# Designing a minibinder against AcpY

The target is AcpY from Yersinia enterocolitica.

Target sequence: MKPENSQECWLKSELTQIRAYAGATQHWDMQSRLIVDLHLDSLEMLELVSSVEKHTEQPLQDEIWMKWYRVQDVLDYLEEITH

Starting binder: SEMRAVIAFLRRILIEFARENRGGNLTVESLRDFFNEMVKDVSDDELVARAQEIIDEYPDKVLSIAEKMLNQ

Backbone model:
Amino acid sequence: MKPENSQECWLKSELTQIRAYAGATQHWDMQSRLIVDLHLDSLEMLELVSSVEKHTEQPLQDEIWMKWYRVQDVLDYLEEITH
Amino acid sequence: SEMRAVIAFLRRILIEFARENRGGNLTVESLRDFFNEMVKDVSDDELVARAQEIIDEYPDKVLSIAEKMLNQ
């Protein structure tokens, strides 16, 4: 059984807020694909990338976020950088 | 993939915009002026046009994203 961690809670909240601005309310999970399933557009992806960088207080290199495909990829980054 | 290139391009410009305006008030007018200056030498006209479209359609949202960068 996986305990909920603070990075997962933050990411769920942030993605919910980003998607709510565009009126998106469909359910998703960590396996959802950022573009294909969540339908994030360019502005929403930019917002996510910028929010992650602000949250971690670490420079976020383009070659890292450009490979993000599923929500889980973002979580994996957050857990790696915040150890 | 081309979507991500546009995002990366615009993001780098916004990072520099925030850094050049540290301690000041960011405005849509200053954002447009800064963008136009930064892209003068960029030969990829499609990349510039796509980034410009994002600014034109959602200028206040783009500005709010740049405001997050002020303390980066």

Every structure and binding outcome here is a computer prediction, not a measurement.

## L10Y/K68I

Can we order L10Y/K68I without worrying about losing binding?

Prediction: No, binding likely drops sharply. In the starting binder, L10 rests against target L46, while K68 forms a salt bridge with target E47 and a hydrogen bond to S51. The variant cannot be placed reliably, and neither change can be singled out.

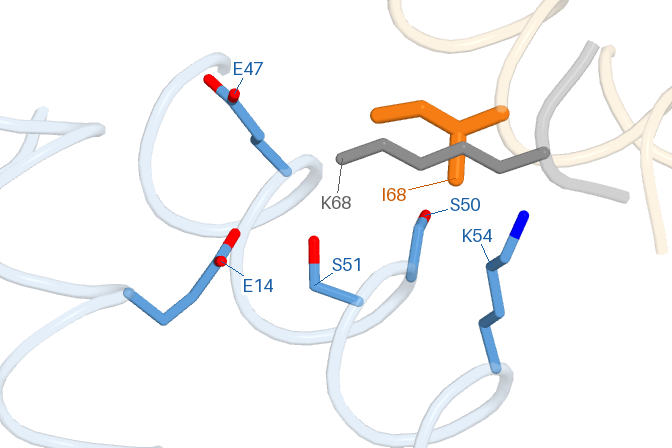
K68I near target E47, S50 and S51, with the old side chain gray, the new one orange and target residues blue. Only one of the repeated predictions is pictured each time, with dashes for its possible hydrogen bonds; some don't hold up in repeat predictions, and the text doesn't count them.

## R11N/Y58F

Would dropping R11N/Y58F from the panel mean missing a better binder?

Prediction: No, binding declines steeply. Binder R11 touches target L46 and V49, pairs with E53 and D62, and hydrogen-bonds to the L60 backbone. Binder Y58 meets target L43. Short, neutral asparagine probably cannot replace arginine, but no dependable complex emerges to confirm this.

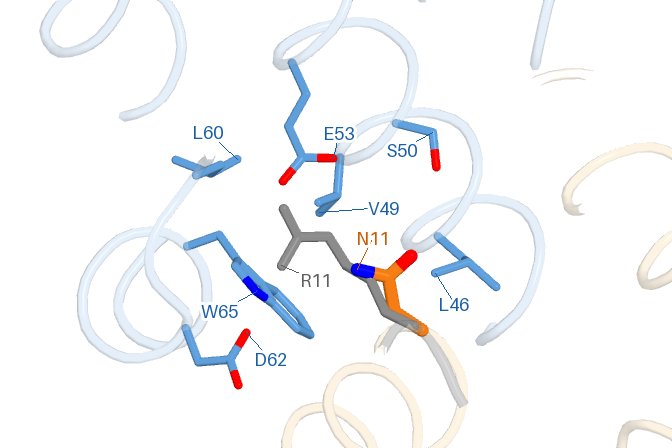
R11N among target L46, V49, E53, L60 and D62.

## I65L

Suppose we introduce I65L. What happens to binding?

Prediction: It probably weakens. Either side chain lies against target L46 and E47, but binder K68 loses its hydrogen bond to target S51. Leucine's different branching may disturb how binder helix 4 sits.

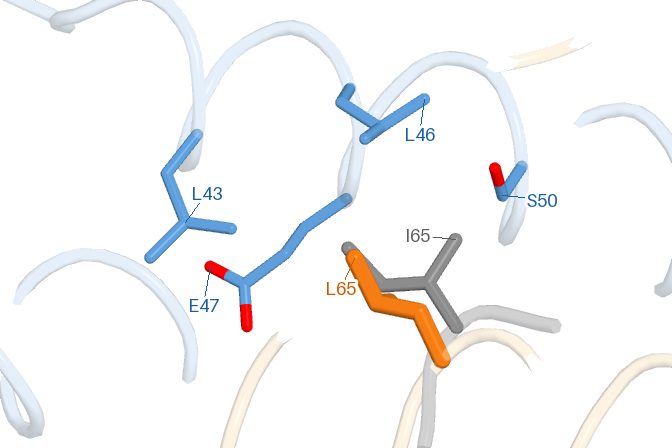
I65L beside target L46 and E47.

## Y58V

Does Y58V make a better or a worse binder?

Prediction: A much worse one. Y58 reaches from a binder loop to target L43, and with valine the binding arrangement becomes uncertain. The smaller side chain may fail to cover that leucine.

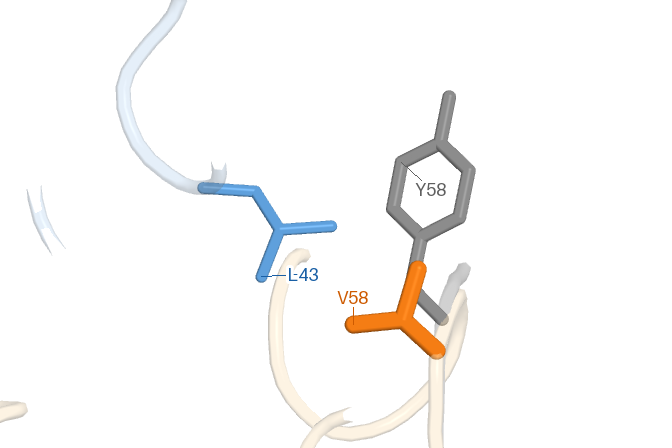
Y58V near target L43, with the variant laid onto the earlier pose.

## R11I/K61R

If we make R11I/K61R, do we lose affinity?

Prediction: Yes, a great deal. Binder R61 preserves lysine's contacts with target Y21, L43 and E47. Binder I11 still touches target L46 and V49, but gives up the salt bridges to E53 and D62 and the bond to L60. Those polar losses are the likelier cause.

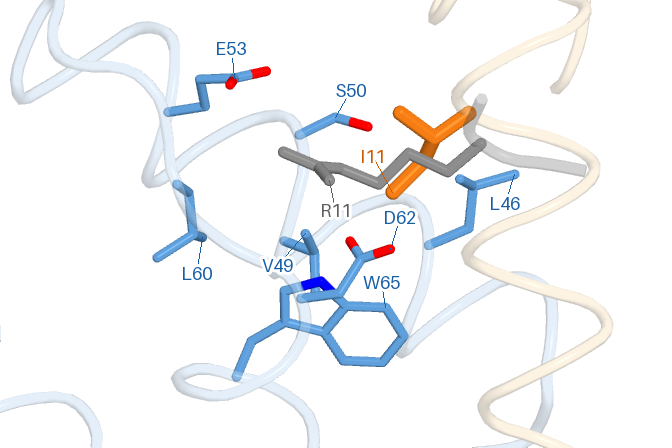
R11I facing target L46, V49, E53, L60 and D62.

## R11N/Q72R

Is R11N/Q72R safe to order without sacrificing binding?

Prediction: No, binding should fall heavily. The changes replace binder R11, with its salt bridges, and Q72, which leans on target K54. Losing R11 is a plausible cause, as is putting a positive charge near that lysine, but the modelled complex is too uncertain to tell.

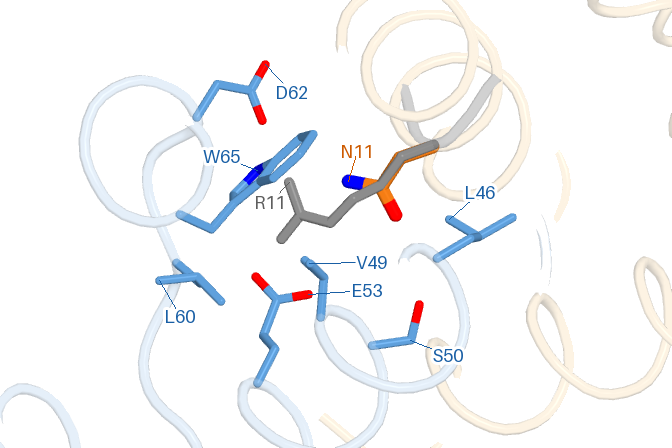
R11N near target E53 and D62, with the variant superimposed on the earlier pose.

## R12K/L14F

If we leave out R12K/L14F, do we overlook a better binder?

Prediction: No, it binds far more weakly. Binder R12 pairs with target D62, and binder L14 only grazes target L46. Lysine keeps the charge with less reach, while phenylalanine adds bulk. Without a trustworthy placement, the cause stays open.

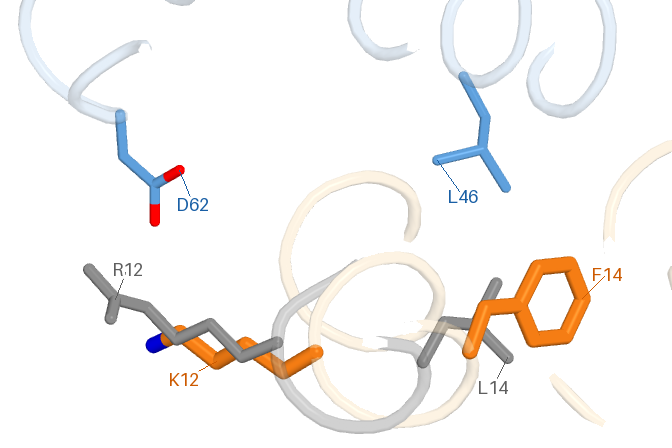
R12K/L14F with target L46 and D62.

## L14V/Q72H

Imagine the binder carries L14V/Q72H. How does binding respond?

Prediction: It probably weakens greatly. Binder H72 touches target K54 as glutamine does, and V14 loses leucine's faint contact with target L46. These small differences do not explain so large a drop. The starting design remains the current lead.

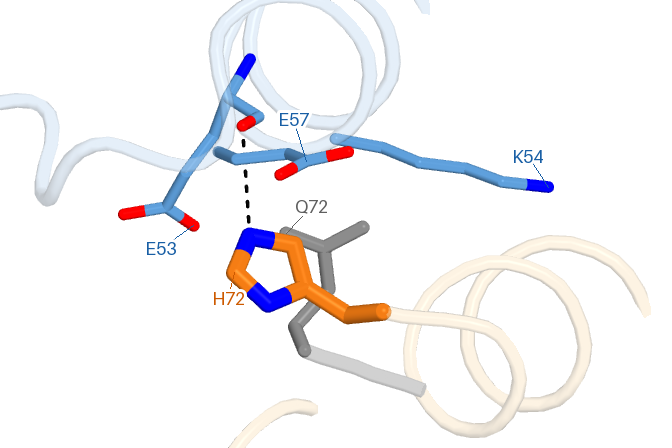
Q72H near target E53, K54 and E57, with the old binder laid onto the new pose.

## R4M

How would you judge R4M: a better binder or a worse one?

Prediction: A better one. In binder helix 1, R4 lies against target W65 and M66 and hydrogen-bonds to the backbone of M66 and W68. Methionine surrenders those bonds, keeps the packing and adds target M45. A flexible nonpolar chain seems to suit this greasy patch. R4M is carried forward.

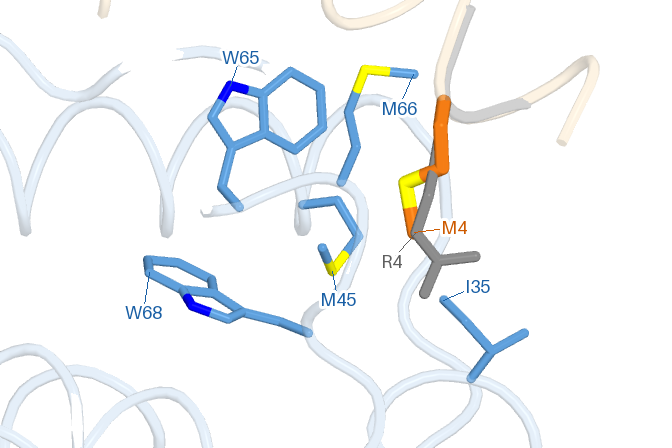
R4M among target M45, W65, M66 and W68.

## I7V

Does making I7V cost us affinity?

Prediction: No, we gain it. Valine keeps isoleucine's contacts with target S42, M45, L46 and W65, and binder I54 now reaches target L43. Trimming the side chain may let the surfaces settle together. I7V joins R4M in the current lead.

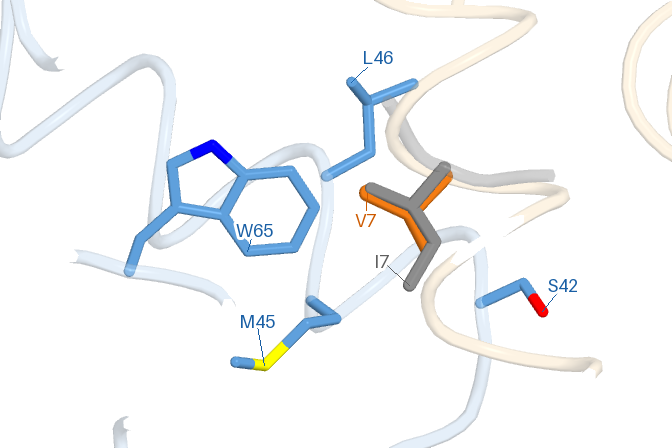
I7V surrounded by target S42, M45, L46 and W65.

## L10I

Can we order L10I and expect to keep binding?

Prediction: Yes, binding should hold steady. Both isomers cover target L46, which may be what matters here, although binder I54 slips away from target L43. With no clear gain, the current lead keeps L10.

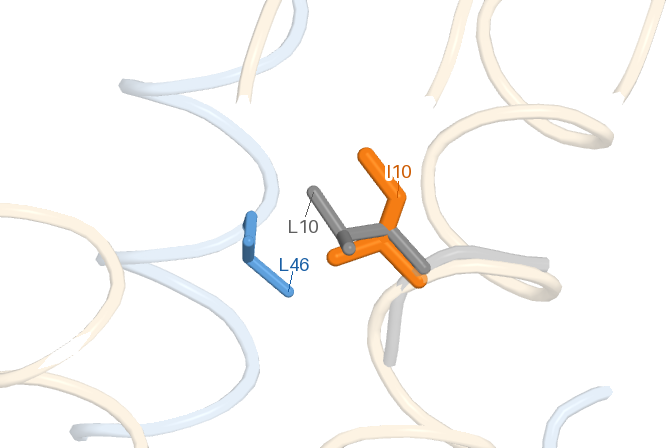
L10I against target L46.

## L10R/L14A

Would skipping L10R/L14A mean passing over a better binder?

Prediction: No, binding deteriorates badly, and no convincing complex forms. Binder L10 and, marginally, L14 contact target L46 in the current lead. Introducing a charge while shrinking its neighbor plausibly spoils that nonpolar cover.

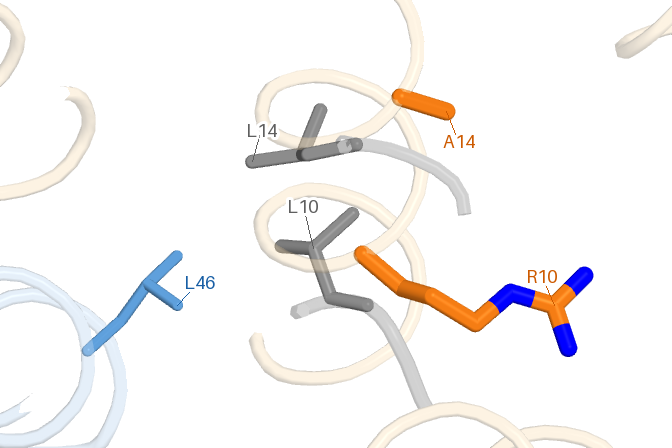
L10R/L14A near target L46, with the variant overlaid on the earlier pose.

## V6L/K68L

Suppose V6L/K68L goes in. What becomes of binding?

Prediction: It likely improves. Binder V6 has no lasting target contact, whereas the longer leucine reaches target S42. In helix 4, K68 by now retains only its hydrogen bond to target S51, and leucine trades this for packing against S50. Binder I54 loses target L43. The added packing may explain the gain, though neither change is tested alone. Both enter the current lead.

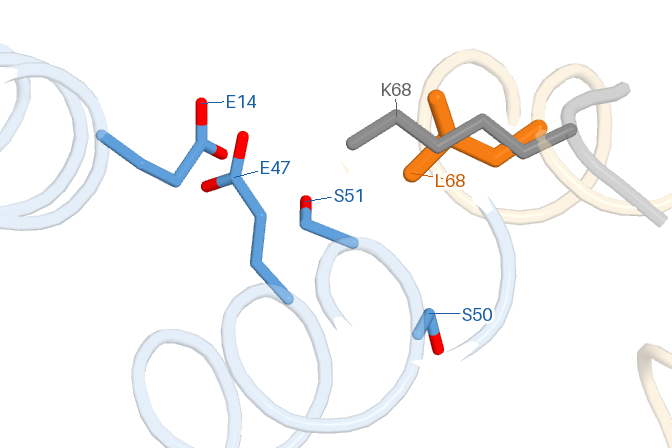
K68L beside target E47, S50 and S51.

## V7L/L10Y

Is the binder better or worse with V7L/L10Y?

Prediction: Far worse. Binder Y10 still meets target L46, but position 7 loses it. Packing also disappears between binder L6 and target S42, and between binder K61 and target E47. Binder R11 and I54 gain target W65 and L43, respectively, so the larger side chains may be shifting the whole fit.

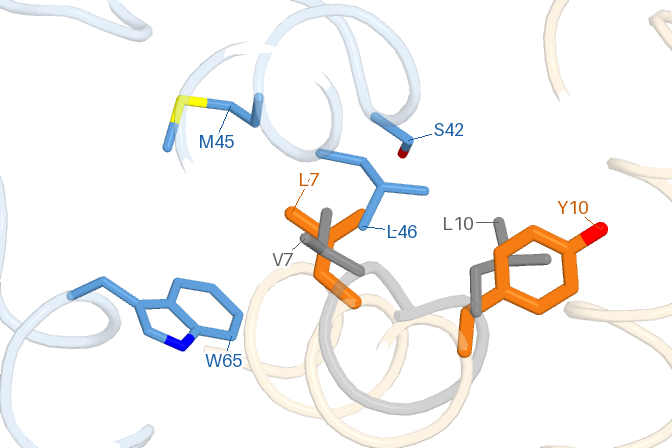
V7L/L10Y with target S42, M45, L46 and W65.

## R11K/L14V

If we make R11K/L14V, does affinity suffer?

Prediction: Yes, it falls. Binder K11 keeps target L46, V49 and the E53 salt bridge, but misses D62 and the L60 backbone. Binder V14 still skims target L46. Elsewhere, binder L10 and K61 lose packing while I54, I65 and L68 gain some. Lysine probably cannot span arginine's partners, though L14V, also present in an earlier weakened variant, may contribute.

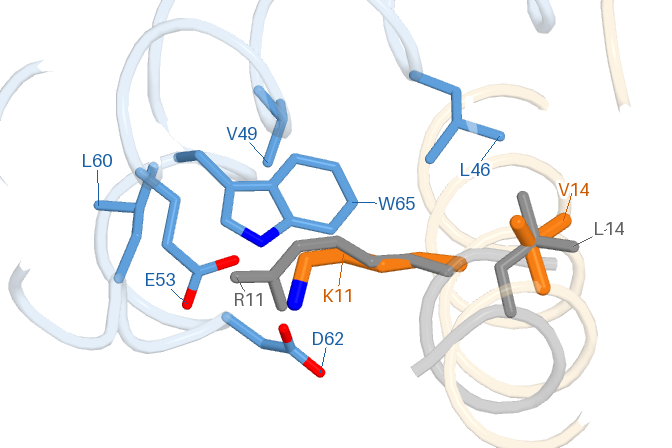
R11K/L14V near target L46, E53, L60 and D62.

## L6I

Can we order L6I without fear of weaker binding?

Prediction: Yes, binding should stay comparable. Isoleucine only brushes target S42, where leucine sits against it, but binder I54 regains target L43. The effects may offset each other, and L6 stays.

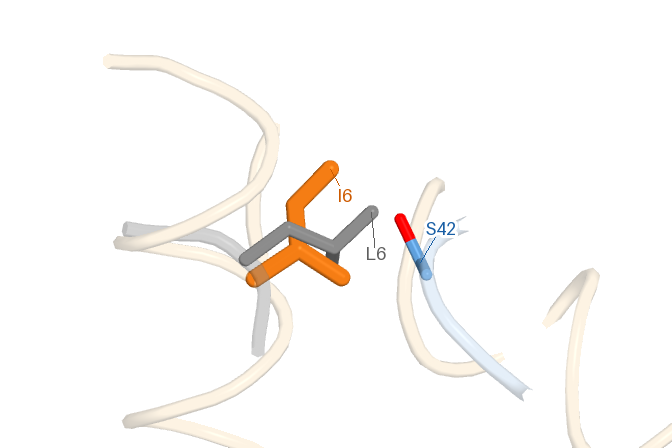
L6I next to target S42.

## R4M/V6L/I7V/K68L

The best design overall carries R4M/V6L/I7V/K68L. It is predicted to bind far better than the start, with a confidently modelled interface.

Final binder: SEMMALVAFLRRILIEFARENRGGNLTVESLRDFFNEMVKDVSDDELVARAQEIIDEYPDKVLSIAELMLNQ

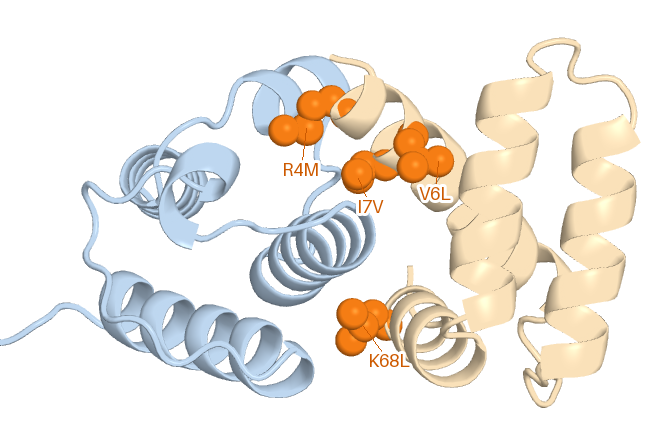
The final complex, with the target pale blue, the binder pale orange and the side chains of R4M/V6L/I7V/K68L as orange spheres.

## What does AcpY want from a binder?

The predictions favor a closely fitted nonpolar face on binder helix 1. M3, M4, L6, V7, A8 and L10 together cover target I35, D41, S42, M45, L46, W65 and M66. On the binder, methionine is preferred to arginine at 4 and valine to isoleucine at 7, while leucine or isoleucine serves at 6 and 10.

They also favor binder R11, which links target E53, D62 and the L60 backbone. Every variant replacing it fares worse, although each includes another change.

Around target L43, E47 and S50, the favored binder has a large aromatic Y58, a positive K61 paired with target E47, isoleucine rather than leucine at 65, and L68, whose benefit is seen only alongside L6. The predictions argue against shrinking binder position 58 and, on the weaker evidence of paired changes, against putting tyrosine or arginine at 10 or replacing R11 or L14.